Substitutions in a minibinder against an HTH cro/C1-type domain-containing protein

Our target is an HTH cro/C1-type domain-containing protein from Enterobacterales, or possibly one domain of it.

Target sequence: MAQLPSDSADKQVGQRIQMRRKELGMTAQHLAELVDISHQQLSRYERGTNKINVAHLVNIAVKLNTPISWFFIDCFSTFENDVQKQQDFAPVKDADLKSRLDNIWPRLTHEQRRILIMFLDKYTKQ

Starting minibinder: SRERELEREREELLELLEELLEYFVEMGVESGDMSLSRLRELVQWYNEAVRAVNEDYIRRRREQ

The predicted pose of the binder on its target:
């Protein structure tokens, strides 16, 4: 795979980082300190001039109390932006996750089950 | 009521999808196997699943 410079995804995710940070009244320097990167590196992420490291983005999402998916809203068509839903990042242990699935599984339709399994199959086997 | 039951089912499935997304992101980061491009693909699939859940909800609501 050819190495790529930063692209529209990096720019759009970076703009969302800045937007959420400003909504929370947080300076870029403060967020950079919270996620243990330099102010300069965070500024580059927000402007979209560097490829975004996903480990940093996950930590940013945690410190901004924002679901990871929210940062990608502008990476897709405008029609799909309104489907994103902000939810709490609650830690869930494996046993709790399986118990939740067992409770919900009988209530899913065949199509919902198929989509869920296709999601899991592709990610876990590839 | 039936409408409230349908909405509860929708919400529970959406919560499951969000939890699965976060789990696979955490696994990818821990393994060093997650680029932004890969994460975008994962989020795209998450959005497609959300759309399917919402479309199924709308269809079932019409079947009253």
């Amino acid at each position: 795979m050819a190495q790529l410079p930063s692209d529209s995804a990096d720019k759009q995710v970076g703009q969302r980082i800045q937007m959420r940070r400003k909504e929370l009244g947080m300076t870029a320097q403060h967020l950079a300190e919270l996620v243990d990167i330099s102010h300069q590196q965070l500024s580059r992420y927000e402007r979209g001039t560097n490829k975004i490291n996903v480990a940093h983005l996950v930590n940013i999402a945690v410190k901004l109390n924002t679901p990871i998916s929210w940062f990608f809203i502008d990476c897709f068509s405008t029609f799909e932006n309104d489907v994103q839903k902000q939810q709490d990042f609650a830690p869930v242990k494996d046993a709790d996750l399986k118990s939740r699935l067992d409770n919900i599984w009988p209530r899913l339709t065949h199509e919902q089950r198929r989509i869920l399994i296709m999601f899991l199959d592709k990610y876990t086997k590839q | 009521s039936r409408e409230r039951e349908l909405e509860r089912e929708r919400e529970e499935l959406l919560e499951l999808l969000e939890e699965l997304l976060e789990y696979f992101v955490e696994m990818g980061v821990e393994s060093g196997d997650m680029s932004l491009s890969r994460l975008r693909e994962l989020v795209q699939w998450y959005n497609e699943a959300v759309r399917a859940v919402n479309e199924d909800y709308i269809r079932r609501r019409r079947e009253q």

Every structure and every verdict on binding here comes from a computed prediction rather than a measurement.

We begin with Phe24Met, in the binder's first helix, and it gives a predicted loss. Phenylalanine rests against the target's Phe119, Leu120 and Tyr123, whereas methionine finds no lasting partner and the binder moves. A flexible chain seems a poor replacement for a broad ring here. The parent sequence, meaning the best design so far and the basis of each trial, stays unchanged.

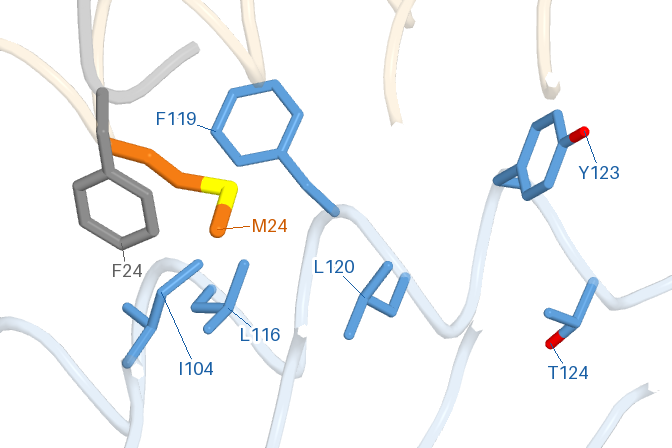
Phe24Met near the target's Phe119, Leu120 and Tyr123, with the old side chain gray, the new one orange and target residues blue. Each close-up shows one of several predicted models, with close polar atoms joined by dashes; some don't hold up in repeat predictions, and the text doesn't count them.

Glu12Trp, earlier in that helix, is predicted to be harmless. The binder sits somewhat differently, but neither glutamate nor tryptophan keeps hold of the target. A large ring presumably offers little without a surface to cover. A tie like this leaves the parent sequence in place.

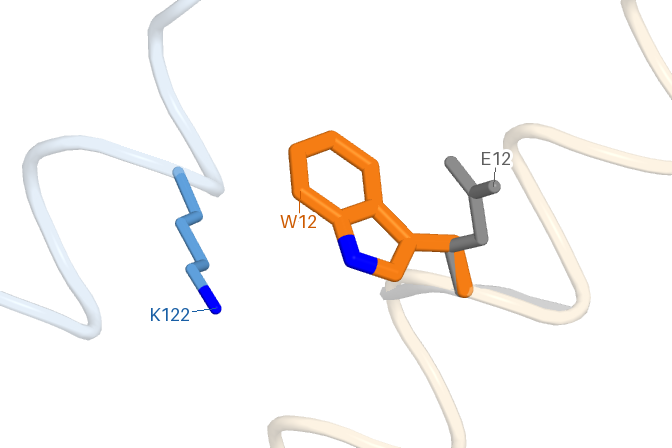
Glu12Trp near the target's Lys122, with the old binder laid onto the new pose.

In the second helix, Val43Asn brings a large predicted loss. Valine nestles against the target's Ser69, Phe72 and Phe76, while asparagine ends up at its Val58 and Val62. The repositioned binder makes new contacts through Glu18 and Leu21 but gives up others through Val29, Met34 and Leu36. A polar amide probably cannot hold the aromatic patch as valine does, and we keep valine.

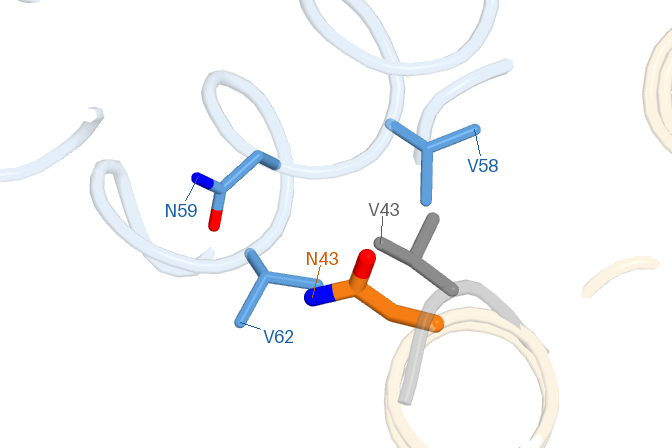
Val43Asn near the target's Val58, Asn59 and Val62, with the old binder laid onto the new pose.

Next door, Leu42Asp is predicted to impair binding. Leucine lies against the target's Phe119 and Tyr123; aspartate loses those contacts, and the binder shifts. Burying a short, charged side chain against aromatic rings is costly, which may explain the result. Leucine stays.

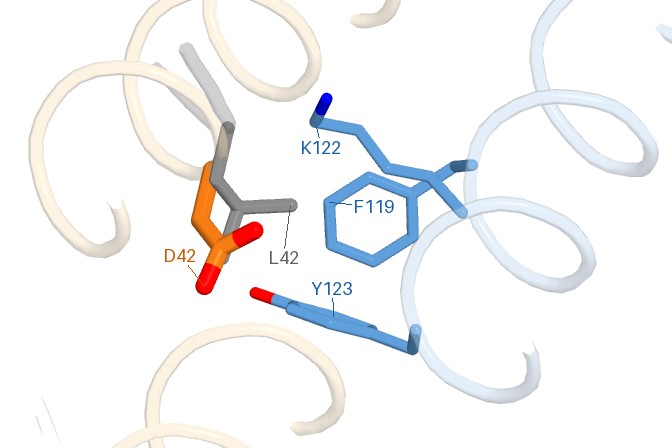
Leu42Asp beside the target's Phe119, Lys122 and Tyr123.

Glu18Ala, back in the first helix, makes no appreciable predicted difference. Glutamate only grazes the target's Pro67, and alanine has no regular partner. Although the binder's placement changes, there was apparently little here to lose, and the parent sequence stands.

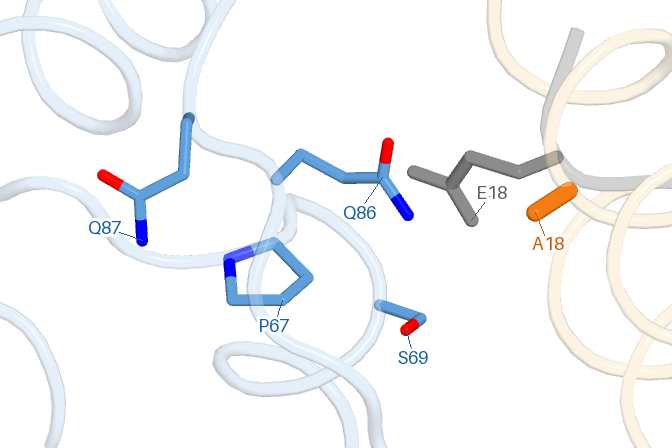
Glu18Ala with the target's Pro67, Ser69, Gln86 and Gln87.

Val50Asn, in the second helix, is predicted to be very harmful and is dropped. Valine has no consistent contact with the target, yet the variant cannot be placed reliably, so the contacts do not explain this result. One possibility is that asparagine, a poor helix former, unsettles the binder's own fold.

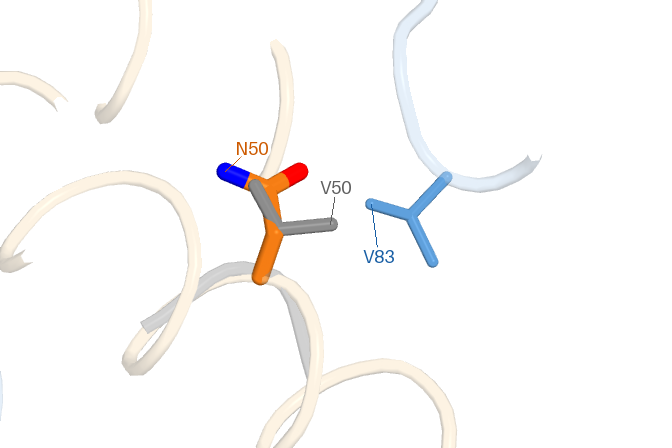
Val50Asn near the target's Val83, with the variant laid onto the earlier design's pose.

With Glu15Asn, predicted binding stays about level. The binder adjusts its position, but neither side chain at this first-helix site engages the target consistently. The charge appears dispensable in this setting, though we retain glutamate.

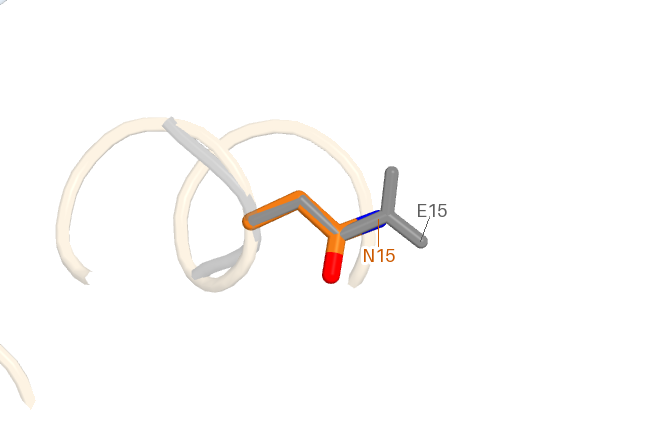
Glu15Asn, with the old binder laid onto the new pose and no target residue near enough to draw.

Leu36Arg, near the start of the second helix, underperforms badly in silico. Leucine fits among the target's Ala9, Asp10, Val54 and Phe72, while the arginine variant has no dependable bound arrangement. You might expect arginine to pair with that aspartate, but the rest of the site is nonpolar and probably accommodates a long, charged side chain poorly. We keep leucine.

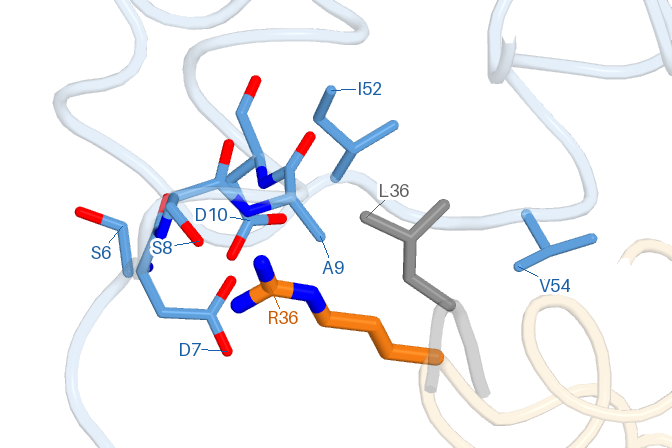
Leu36Arg near the target's Ala9, Asp10 and Val54, with the variant laid onto the earlier design's pose.

Further along that helix, Asn47Phe gives a predicted gain. Asparagine merely brushes the target's Phe76. With the binder reseated, phenylalanine lies against the target's Ser69, Ile73 and Phe76. The likely benefit is that the ring covers nonpolar surface that the small amide leaves open, extending the patch held by binder Val43. This variant becomes the parent sequence.

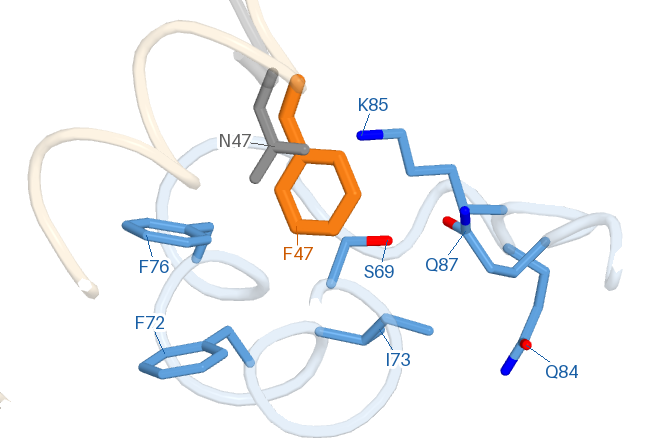
Asn47Phe with the target's Ser69, Phe72, Ile73 and Phe76.

Glu12Asp is predicted to be neutral. In the new parent sequence, binder Glu12 forms a salt bridge with the target's Arg107. Aspartate has the same charge but a shorter reach; the bridge disappears and the binder moves. That pairing seems to contribute little, as is common for salt bridges exposed to water. Glutamate remains.

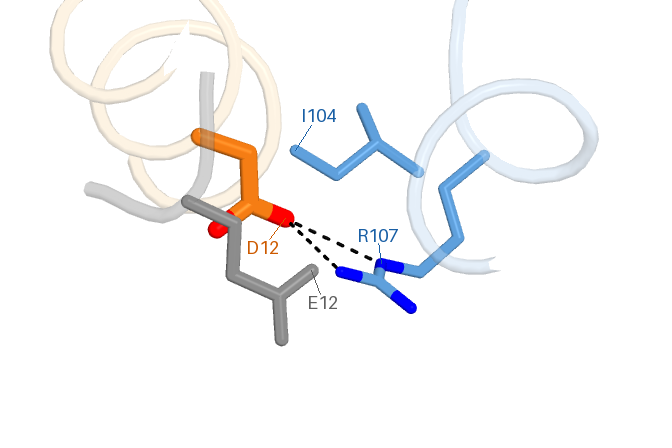
Glu12Asp near the target's Ile104 and Arg107.

Phe47Thr produces a large predicted loss. Where the ring meets the target's Ser69, Ile73 and Phe76, threonine only skims Phe76. Binder Trp45 picks up a contact with the target's Gln126, evidently without making up the difference. Threonine is probably too small and polar for this surface, so phenylalanine stays.

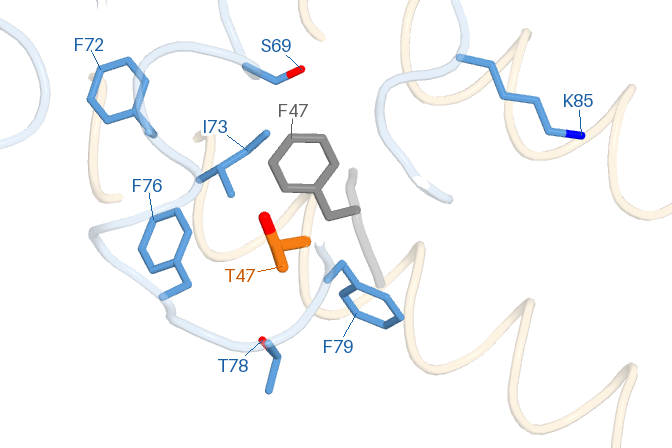
Phe47Thr beside the target's Ser69, Ile73, Phe76 and Phe79.

In the first helix, Glu19Ile performs about as well as the parent sequence in silico. Glutamate lies along the target's Arg100 and forms a salt bridge with it. Isoleucine gives up the bridge but still touches that arginine and adds the target's Leu97. As the binder resettles, its Leu16 reaches the target's Leu101, while its Leu13, Leu20 and Ala52 lose contacts. These changes may roughly cancel, and the substitution is not carried forward.

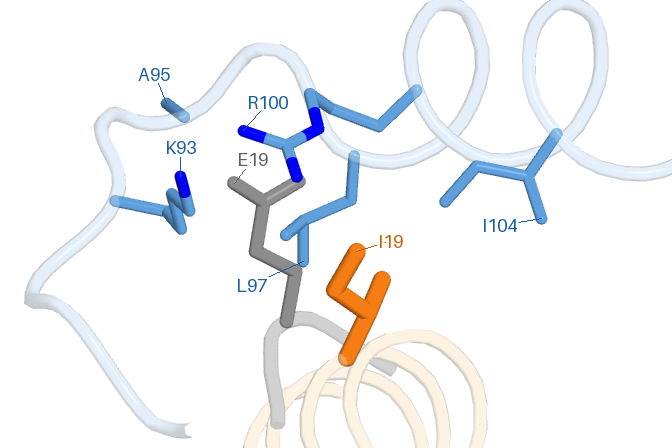
Glu19Ile with the target's Leu97, Arg100 and Ile104.

Glu12Ile is also predicted to be harmless. The salt bridge to the target's Arg107 gives way to glancing contact with that residue and nearby Ile104. Elsewhere, binder Phe24 gains the target's Phe119, and binder Leu21 loses the target's Ile68. Tryptophan, aspartate and isoleucine have now all tied with glutamate, suggesting a tolerant position. The parent sequence is unchanged.

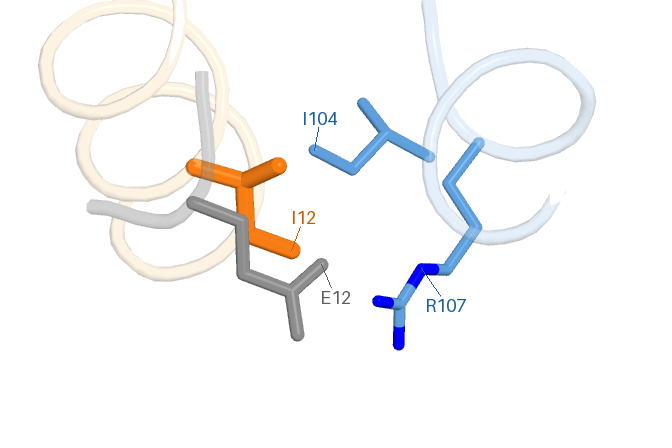
Glu12Ile beside the target's Ile104 and Arg107.

Leu21His, in the same helix, is predicted to impair binding severely. Leucine leans on the target's Ile68, and with histidine no trustworthy placement emerges. Notice that the previous trial loses this very contact without penalty, so its loss alone is an unlikely explanation. The rigid, more polar ring may instead disturb packing within the binder or against the target. We keep leucine.

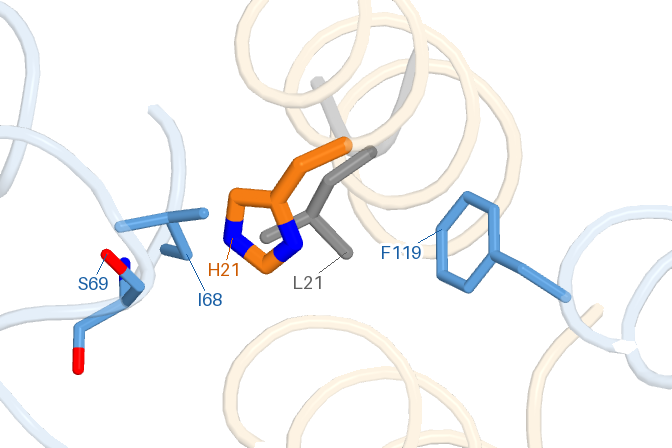
Leu21His near the target's Ile68, Ser69 and Phe119, with the variant laid onto the earlier design's pose.

Tyr46Met, in the second helix, yields neither a predicted gain nor a loss. Methionine meets the target's Ser69 and Phe119 just as tyrosine does, so the ring and hydroxyl seem unnecessary. Binder Glu18 gains hydrogen bonds to the target's Ser69 and Ile68 backbone, and binder Leu21 also reaches that serine. The added contacts bring no clear advantage, and tyrosine stays.

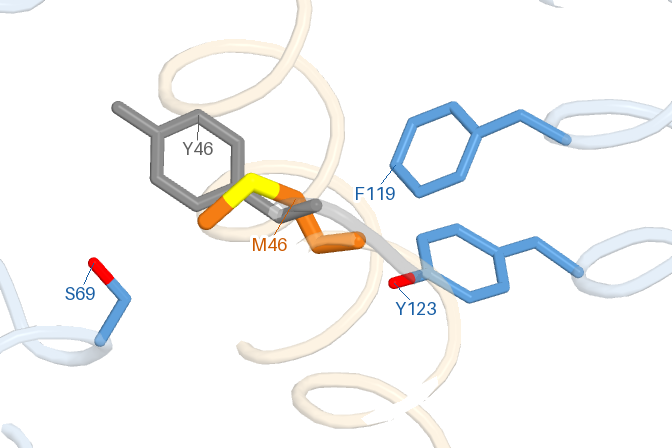
Tyr46Met with the target's Ser69, Phe119 and Tyr123.

Returning to the first helix, Phe24Leu underperforms the parent sequence in silico. Leucine preserves both the packing and the backbone hydrogen bond with the target's Tyr123, but no longer reaches its Leu120. Binder Leu20 also loses that leucine, and binder Val43 loses the target's Phe76. Together with the methionine result, this suggests that the site needs the size or flatness of a ring as well as hydrophobicity. Phenylalanine remains.

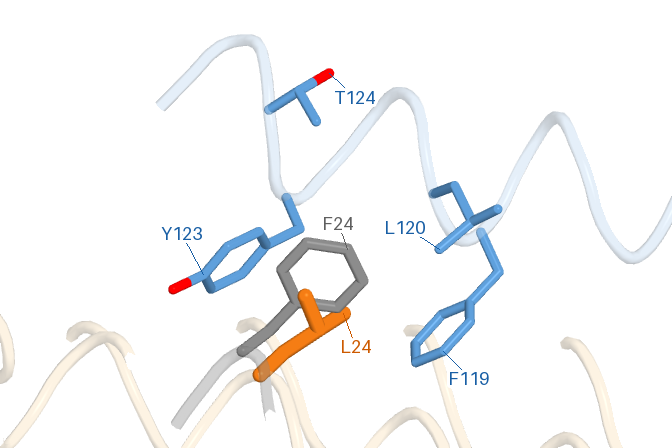
Phe24Leu beside the target's Phe119, Leu120, Tyr123 and Thr124.

Phe47Gly is predicted to be very harmful and is set aside. Removing the side chain removes its contacts with the target's Ser69, Ile73 and Phe76, and glycine may loosen the helix too. Asparagine, threonine and glycine all trail phenylalanine here, which points to a need for nonpolar bulk.

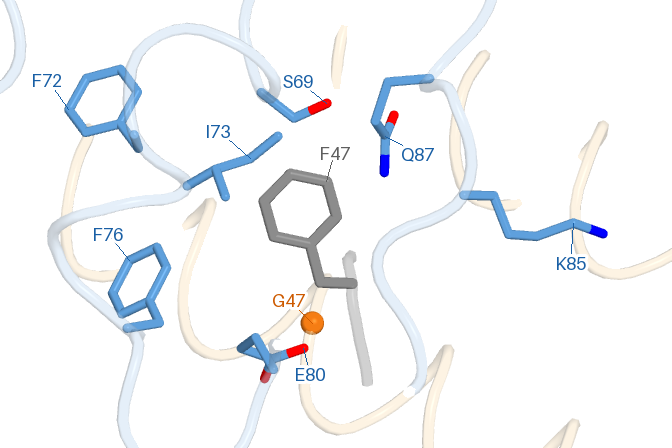
Phe47Gly near the target's Ser69, Phe72, Ile73 and Phe76.

Leu42Met, in the second helix, is predicted to improve binding and joins the parent sequence. Methionine keeps leucine's contact with the target's Tyr123, and its backbone now forms a hydrogen bond to that tyrosine. Binder Leu14 also gains the target's Gln86, and binder Phe24 gains the target's Thr124. Unlike aspartate, methionine keeps the site nonpolar, and its unbranched chain may let the surfaces settle together more comfortably than leucine does.

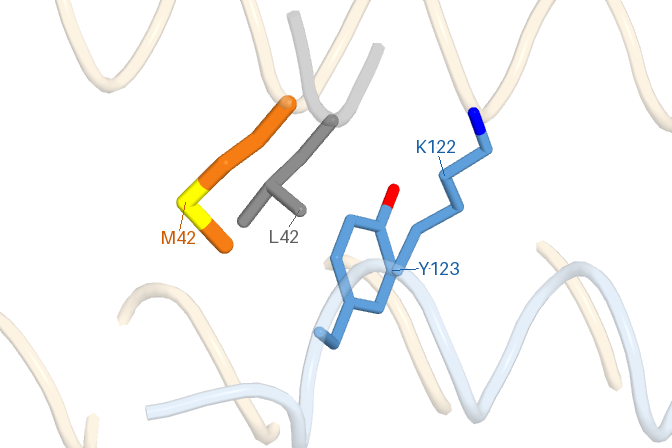
Leu42Met with the target's Lys122 and Tyr123.

The best design overall is therefore Asn47Phe + Leu42Met. It far outperforms the starting design in silico, and its interface is predicted with confidence.

Final sequence: SRERELEREREELLELLEELLEYFVEMGVESGDMSLSRLREMVQWYFEAVRAVNEDYIRRRREQ

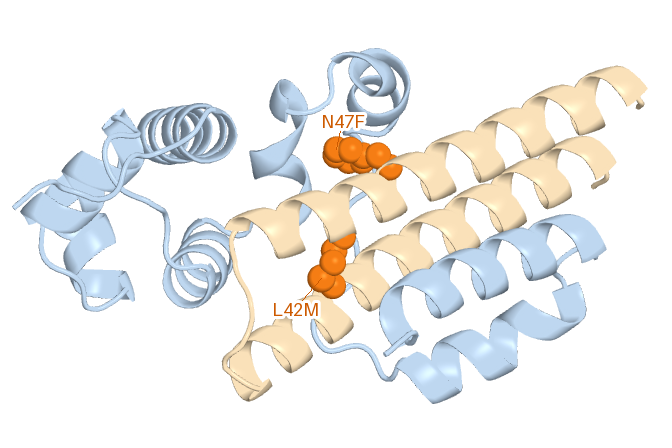
The whole final complex, with the target pale blue, the binder pale orange and the side chains from Asn47Phe + Leu42Met as orange spheres.

So what does this target want from a binder? The predictions favor well-fitted hydrophobic side chains on two surfaces. Around the target's Val54, Phe72, Ile73 and Phe76, they favor leucine at binder position 36, a compact nonpolar valine at 43 and a large phenylalanine ring at 47, which in the final model also reaches the target's Phe79 and Val83. Around the target's Phe119, Leu120 and Tyr123, they favor phenylalanine at binder position 24 and flexible methionine at 42. Shape appears to matter, since methionine is predicted to be helpful at 42, harmless at 46 and harmful at 24.

The predictions argue against arginine at binder position 36, aspartate at 42, asparagine at 43, and trading the rings at 24 and 47 for smaller side chains. They also favor keeping binder Leu21 and Val50 over the polar replacements tried, possibly for the sake of the binder's own structure. The binder's glutamates at 12, 15, 18 and 19 tolerate every substitution tried, so the predictions put nonpolar fit well ahead of those charges.